The target is an HNH endonuclease from Chloroflexota, or possibly one domain of it: MADGDRCYFCTQRPREEIAIARWHPEEPDEQERLTIHLCGKHMERLQKAGQRGWPQKDYVYKQGFW

The starting binder is an antibody Fv: VH: EVQLVQSGAEVKKPGSSVKVSCKASGYNFLMHVMNWVRQAPGQGLEWMGEIIPFFGIPFYAQKFQGRVTITADKSTSTAYMELSSLRSEDTAVYYCARDANGPDADDAFDYWGQGTTVTVSS VL: DIQMTQSPSSLSASVGDRVTITCRISENIDDELAWYQQKPGKAPKLLIYAATNLEDGVPSRFSGSGSGTDFTLTISSLQPEDFATYYCQHGYKYPYTFGQGTKLEIK

The site includes a strand and loop surface formed by W23 to P25, P28 and Q51 to K62, along with F9 and a mostly basic helical stretch bearing K41, H42, E44, R45 and K48. Target residues have no prefix, while H: and L: mark the antibody's heavy and light chains, each numbered sequentially. All structures and effects on binding described here come from computation, not experiment. Each step mutates the working design, the best one so far.

## Step 1: H:F55Q

What does H:F55Q do to a CDR-H2 position whose ring rests against W23, G53, V60 and K62?

The variant ranks far lower and cannot be placed reliably on the target. Polar glutamine is probably a poor substitute for a ring on this largely nonpolar patch.

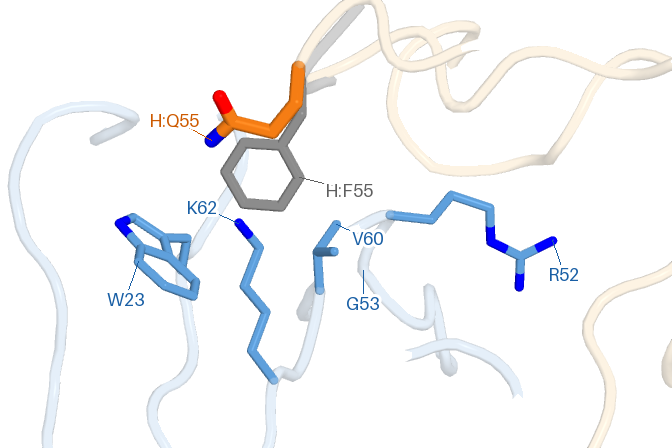
H:F55Q is overlaid on the earlier pose near W23, G53, V60 and K62, with the old side chain gray, the new one orange and target residues blue. These views use one predicted model apiece and draw its polar contacts as dashes; a bond that most other predictions lack is treated as absent in the text.

## Step 2: H:F55L and L:Y92G

What if H:F55L puts leucine on that patch, while L:Y92G removes a tyrosine that grazes K48?

Predicted binding is much weaker, and the pose is again uncertain. Hydrophobicity alone may not replace the ring, although the accompanying glycine could also contribute.

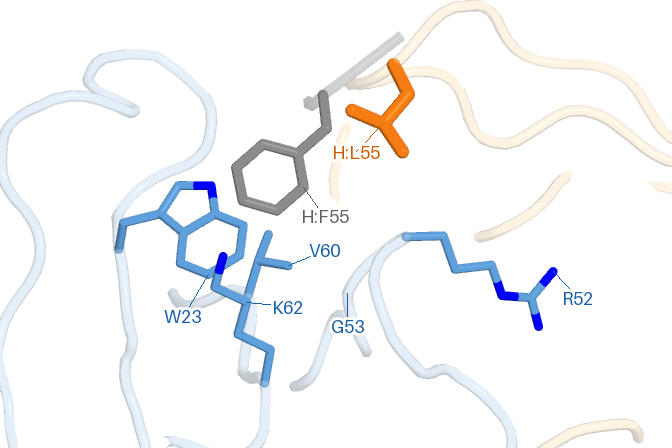
H:F55L is shown with W23, R52, G53, V60 and K62.

## Step 3: H:A100E and H:G102D

How does CDR-H3 respond to H:A100E and H:G102D, where the alanine makes no lasting contact and the glycine only brushes Q56?

The pair ranks higher and enters the working design. H:E100 has no consistent partner, and H:D102 only skims Q56 and K57. However, H:N101 now hydrogen-bonds to the K57 backbone and H:P103 leans on K57, while H:M31 and H:N101 lose touch with P55. The loop may settle better, but neither mutation can be credited alone.

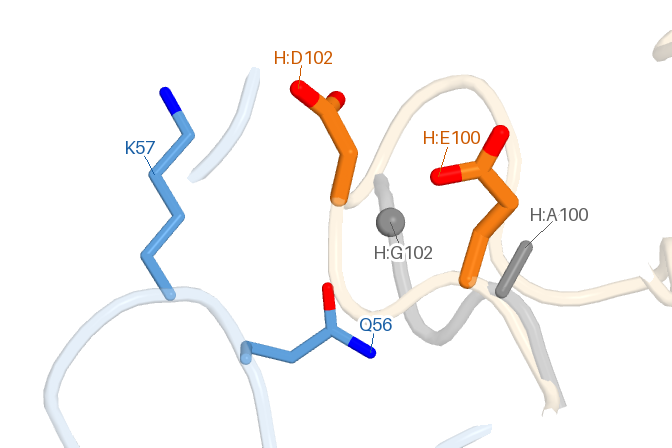
H:G102D and H:A100E are shown with Q56 and K57.

## Step 4: H:N101K and L:E32Y

What follows when H:N101K replaces the asparagine bonded to the K57 backbone, and L:E32Y replaces a glutamate that touches K41 and forms a salt bridge with R45?

Predicted binding becomes much weaker. The lysine lies against Q56 and K57 but keeps only part of the backbone bonding, and the tyrosine meets E44 and R45 without a salt bridge. H:P103 also loses its hold on H42's hydrogen bond and on K57. Added bulk at either position may displace CDR-H3.

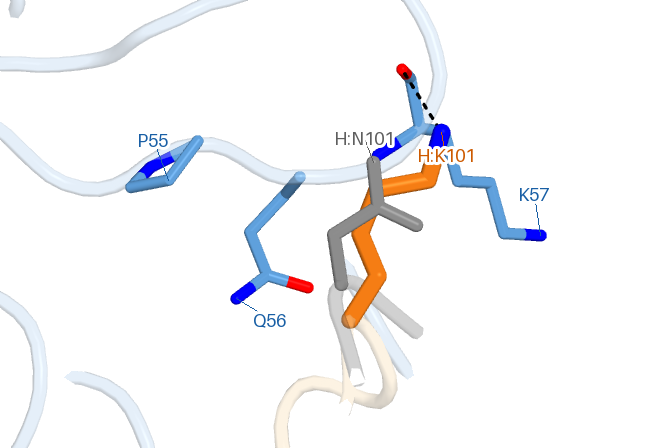
H:N101K is shown with P55, Q56 and K57.

## Step 5: H:M31F

In CDR-H1, methionine nestles among P25, D58, Y59 and V60, so how does H:M31F fare?

It ranks far lower, with no trustworthy pose. A flexible chain can presumably follow this surface in a way that a rigid ring cannot.

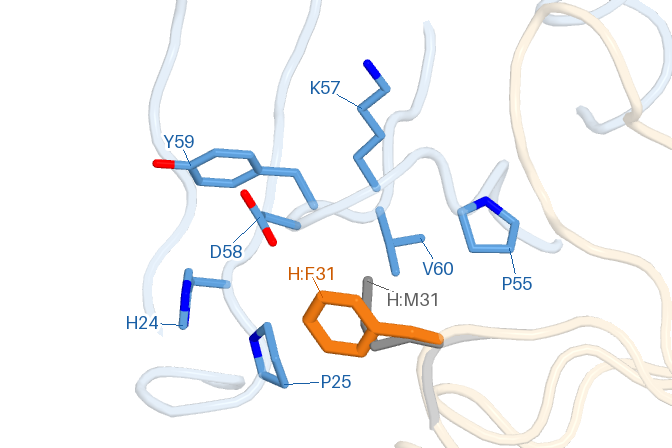
H:M31F is overlaid on the earlier pose near P25, D58, Y59 and V60.

## Step 6: H:I52L

What comes of H:I52L, which moves the branch point of a side chain touching R52, P55 and V60?

Predicted binding is stronger, and the mutation joins the working design. Leucine keeps those partners and adds G53. Meanwhile H:V33 and H:E50 close in on R52, and H:N101 regains P55. Branching farther from the backbone seems to allow a snugger fit.

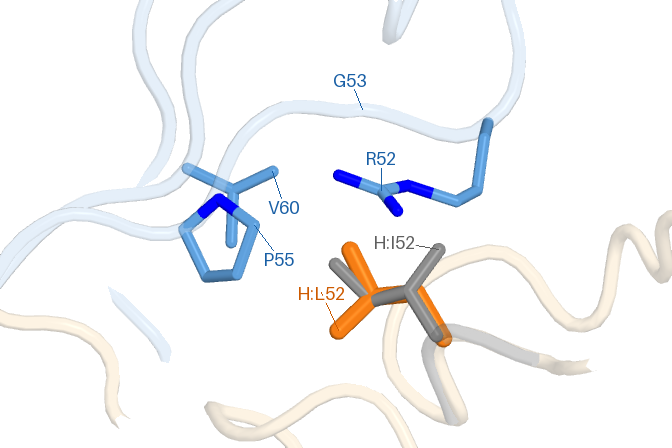
H:I52L is shown with R52, G53, P55 and V60.

## Step 7: H:F54W and H:D107A

What happens when H:F54W enlarges the ring lying on W23, H24, P25, P28 and V60, and H:D107A removes a salt bridge to K48?

The ranking holds about level, so the working design stays. Tryptophan covers the same residues, alanine disengages, and H:L52 and H:I57 slip from V60 and R52, respectively. The larger ring appears acceptable and the bridge dispensable, unless their effects cancel.

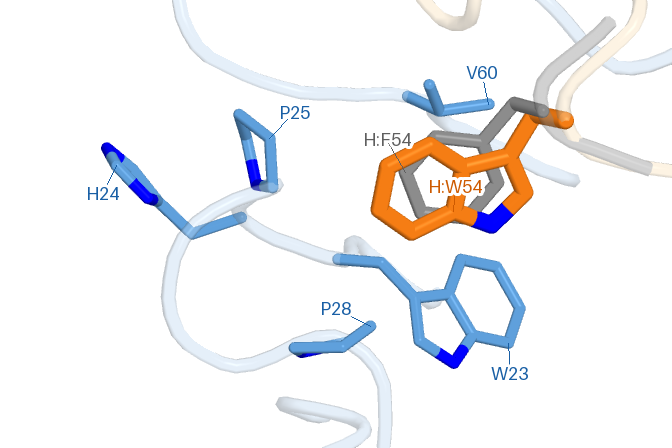
H:F54W is shown with W23, H24, P25, P28 and V60.

## Step 8: L:D31R and L:G91K

L:D31 pairs with K41, and the L:G91 backbone hydrogen-bonds to K48, so what do L:D31R and L:G91K bring?

Predicted binding is essentially unchanged, and neither is kept. Neither new residue engages the target consistently, and the links from H:D107 to K48 and L:Y94 to R52 also disappear. These polar contacts may be worth little because water competes for them.

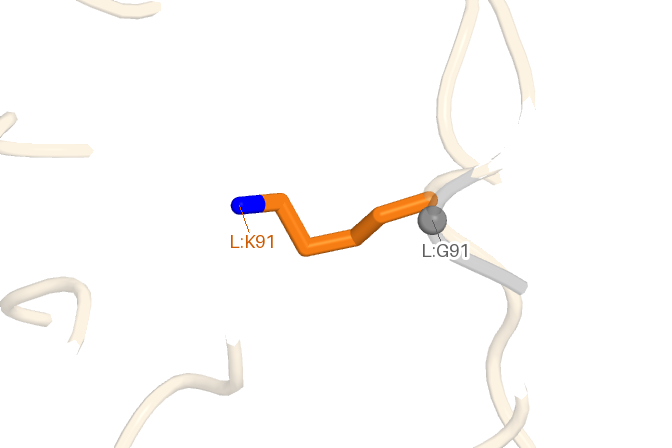
L:G91K is shown with no target residue near enough to draw.

## Step 9: L:Y94F

What is the effect of L:Y94F on a tyrosine that leans on K48 and hydrogen-bonds to R52?

The variant ranks about the same and is set aside. The ring still meets K48, so the lost hydroxyl bond apparently adds little.

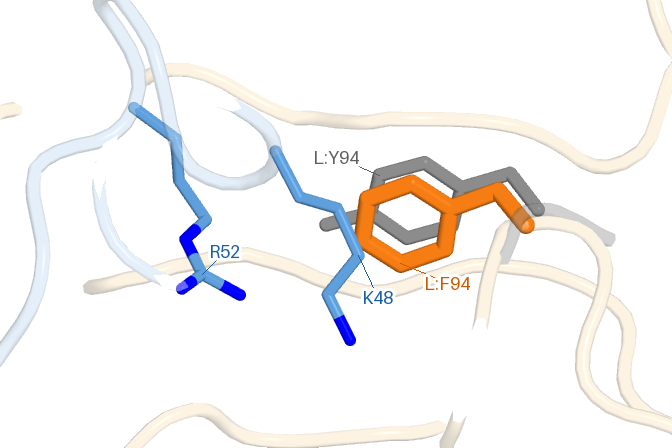
L:Y94F is shown with K48 and R52.

## Step 10: H:P103L and L:Y92S

H:P103 contacts F9, Q56 and K57 and bonds through its backbone to H42 and R45, while L:Y92 grazes E44 and K48. What do H:P103L and L:Y92S change?

Predicted binding hardly moves, and the pair is not adopted. Leucine retains F9, Q56 and the R45 bond, and serine just reaches K48. Neither original ring seems essential.

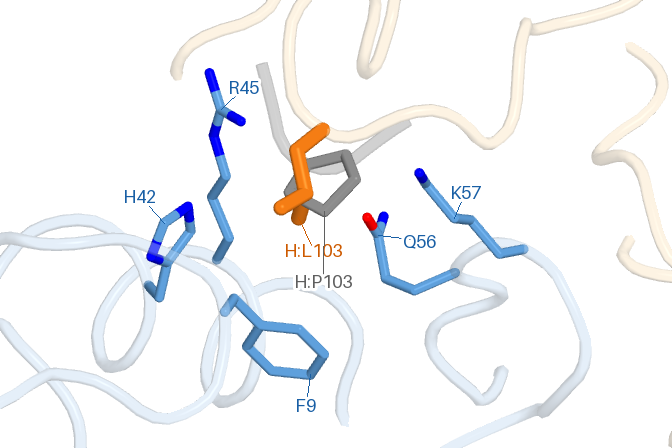
H:P103L is shown with F9, H42, R45, Q56 and K57.

## Step 11: H:V33W and H:F55E

How does the design take H:V33W, at a valine touching R52 and P55, together with H:F55E, at the ring on W23, G53, V60 and K62?

It ranks far lower. Glutamate forms a salt bridge with K62 and touches R52, but abandons W23, G53 and V60. Tryptophan keeps the valine's partners, yet H:E50 and H:L52 no longer press against R52. Lost nonpolar contact and crowding could both contribute.

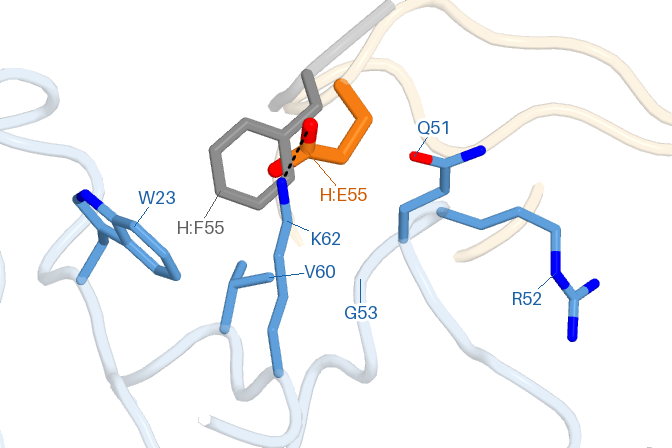
H:F55E is shown with W23, R52, G53, V60 and K62.

## Step 12: H:D102K and L:Y92N

What results from H:D102K, a charge reversal at the fringe of Q56 and K57, combined with L:Y92N at the fringe of E44 and K48?

The ranking is little altered, leaving the working design as it is. Lysine brushes Q56, asparagine brushes K48, and H:D104 takes over from H:P103 in bonding to H42. This suggests that step 3 did not depend on attraction between H:D102 and K57.

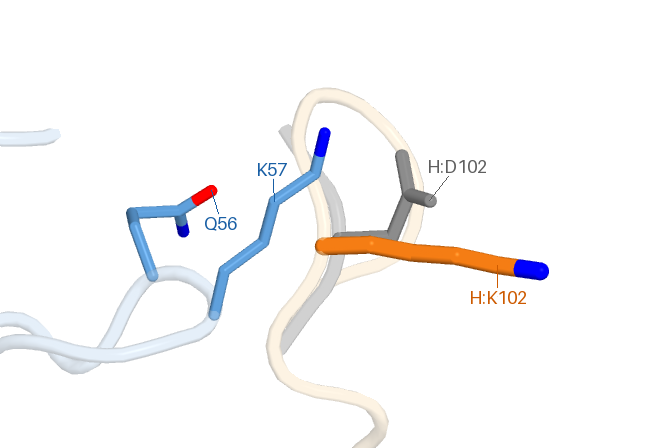
H:D102K is shown with Q56 and K57.

## Step 13: H:L52V and H:F55L

H:L52 meets R52, G53, P55 and V60, and H:F55 meets W23, G53, V60 and K62. Where do H:L52V and H:F55L lead?

Predicted binding is far weaker. Valine reaches only R52 and P55, and leucine only K62, so both let go of G53 and V60. Shrinking these neighbors together probably leaves the patch poorly covered.

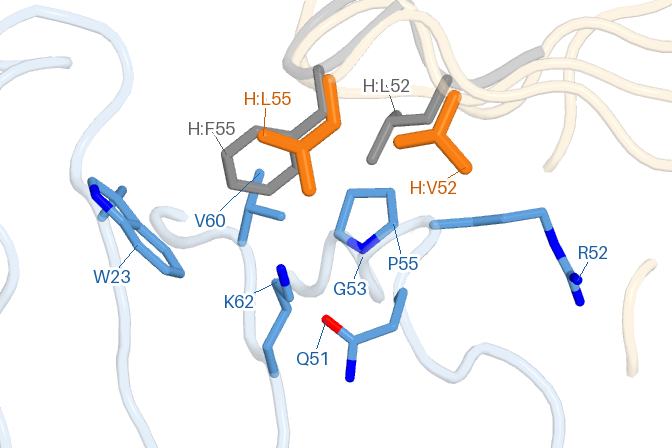
H:F55L and H:L52V are shown with W23, R52, G53, P55, V60 and K62.

## Step 14: H:D99T and H:N101G

What about H:D99T, at a residue with no regular partner, plus H:N101G, at one that touches P55 and bonds to the K57 backbone?

The design ranks much as before, and both are dropped. Threonine stays uninvolved and glycine only skims P55, Q56 and K57. H:D104 gains a salt bridge to K41 and replaces H:P103 in bonding to H42, which may offset the lost K57 bonds.

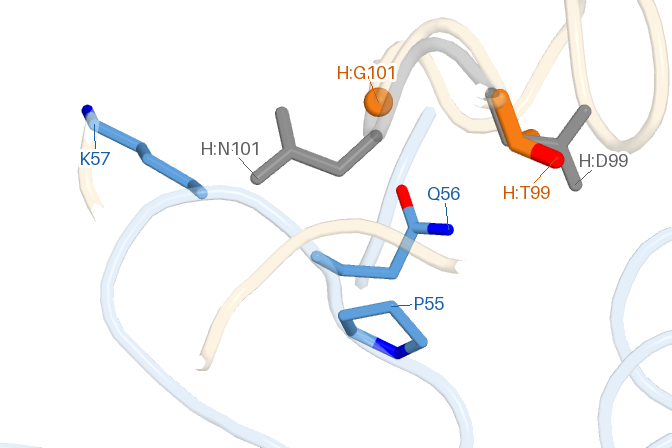
H:N101G and H:D99T are shown with P55, Q56 and K57.

## Step 15: H:F54L

How does H:F54L affect a position whose ring spans W23, H24, P25, P28 and V60?

Predicted binding is weaker. Leucine retains only V60, and a new contact between H:L30 and P25 does not make up the difference. Since tryptophan preserved the full set, this surface likely favors a broad aromatic face.

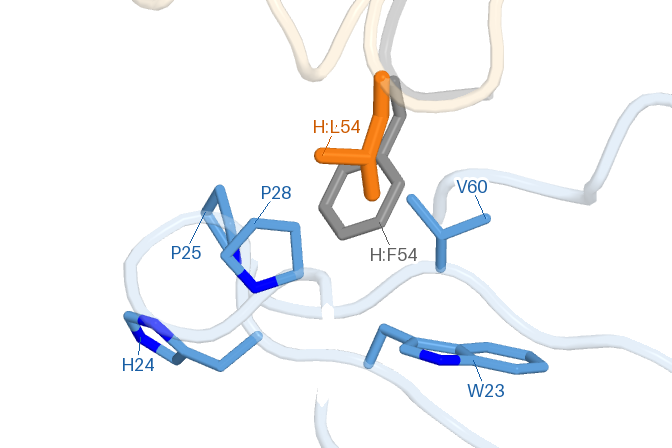
H:F54L is shown with W23, H24, P25, P28 and V60.

## Step 16: L:E32Q

What does L:E32Q do by neutralizing the glutamate paired with R45?

It ranks neither clearly higher nor lower and is not carried forward. Glutamine lies against R45 and hydrogen-bonds to it, so a similarly sized polar group seems sufficient. Lost charge alone is therefore unlikely to explain step 4.

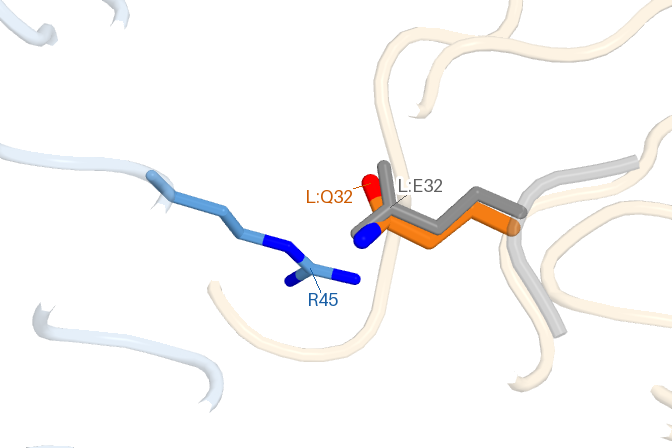
L:E32Q is shown with R45.

## Step 17: H:V33N and H:F55R

What happens with H:V33N, at the valine beside R52 and P55, and H:F55R, at the ring over W23, G53, V60 and K62?

The variant ranks far lower. Asparagine scarcely reaches P55, while arginine leaves the ring's patch to touch R52 and bond to the Q51 backbone. H:E50 and H:L52 also loosen from R52. The new polar bond probably cannot repay the lost packing, though the two mutations are not separated.

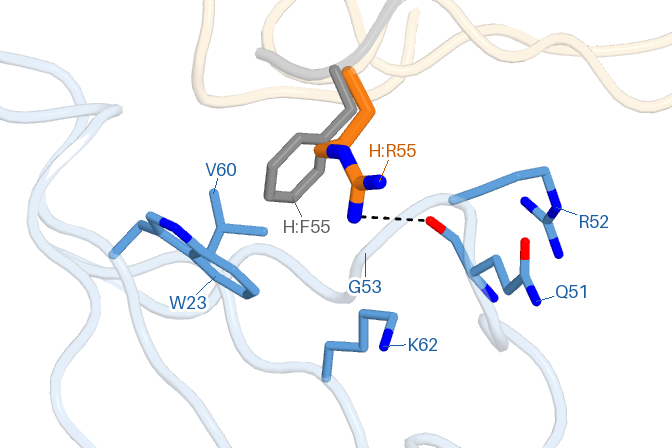
H:F55R is shown with W23, Q51, R52, G53, V60 and K62.

## What the target wants

The best design carries H:I52L, H:A100E and H:G102D, and ranks far higher than the start, with a confidently modelled interface: VH: EVQLVQSGAEVKKPGSSVKVSCKASGYNFLMHVMNWVRQAPGQGLEWMGEILPFFGIPFYAQKFQGRVTITADKSTSTAYMELSSLRSEDTAVYYCARDENDPDADDAFDYWGQGTTVTVSS VL: DIQMTQSPSSLSASVGDRVTITCRISENIDDELAWYQQKPGKAPKLLIYAATNLEDGVPSRFSGSGSGTDFTLTISSLQPEDFATYYCQHGYKYPYTFGQGTKLEIK

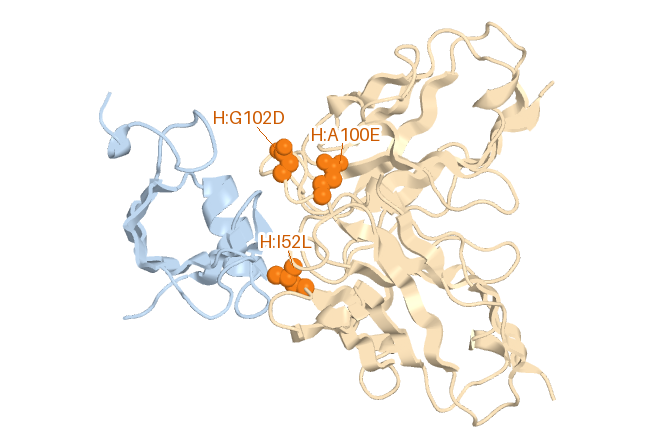
The final complex shows the target in pale blue, the binder in pale orange and the side chains that differ from the start as orange spheres.

The predictions favor close nonpolar coverage of the surface around W23, P25, G53, P55 and V60. They call for phenylalanine at H:55, an aromatic ring at H:54, leucine at H:52 and flexible methionine at H:31. Every variant lacking H:F55 ranks far lower, although only glutamine was tried alone. Valine remains the cautious choice at H:33, whose replacements always accompanied loss of that ring.

In CDR-H3, the predictions favor H:E100 and H:D102 as a pair over the original residues, without showing a need for negative charge at H:102. The polar contacts to K41, R45 and K48, and the L:Y94 bond to R52, appear more forgiving. The changes to avoid are a rigid ring at H:31, loss of either CDR-H2 ring, and lysine at H:101 combined with tyrosine at L:32.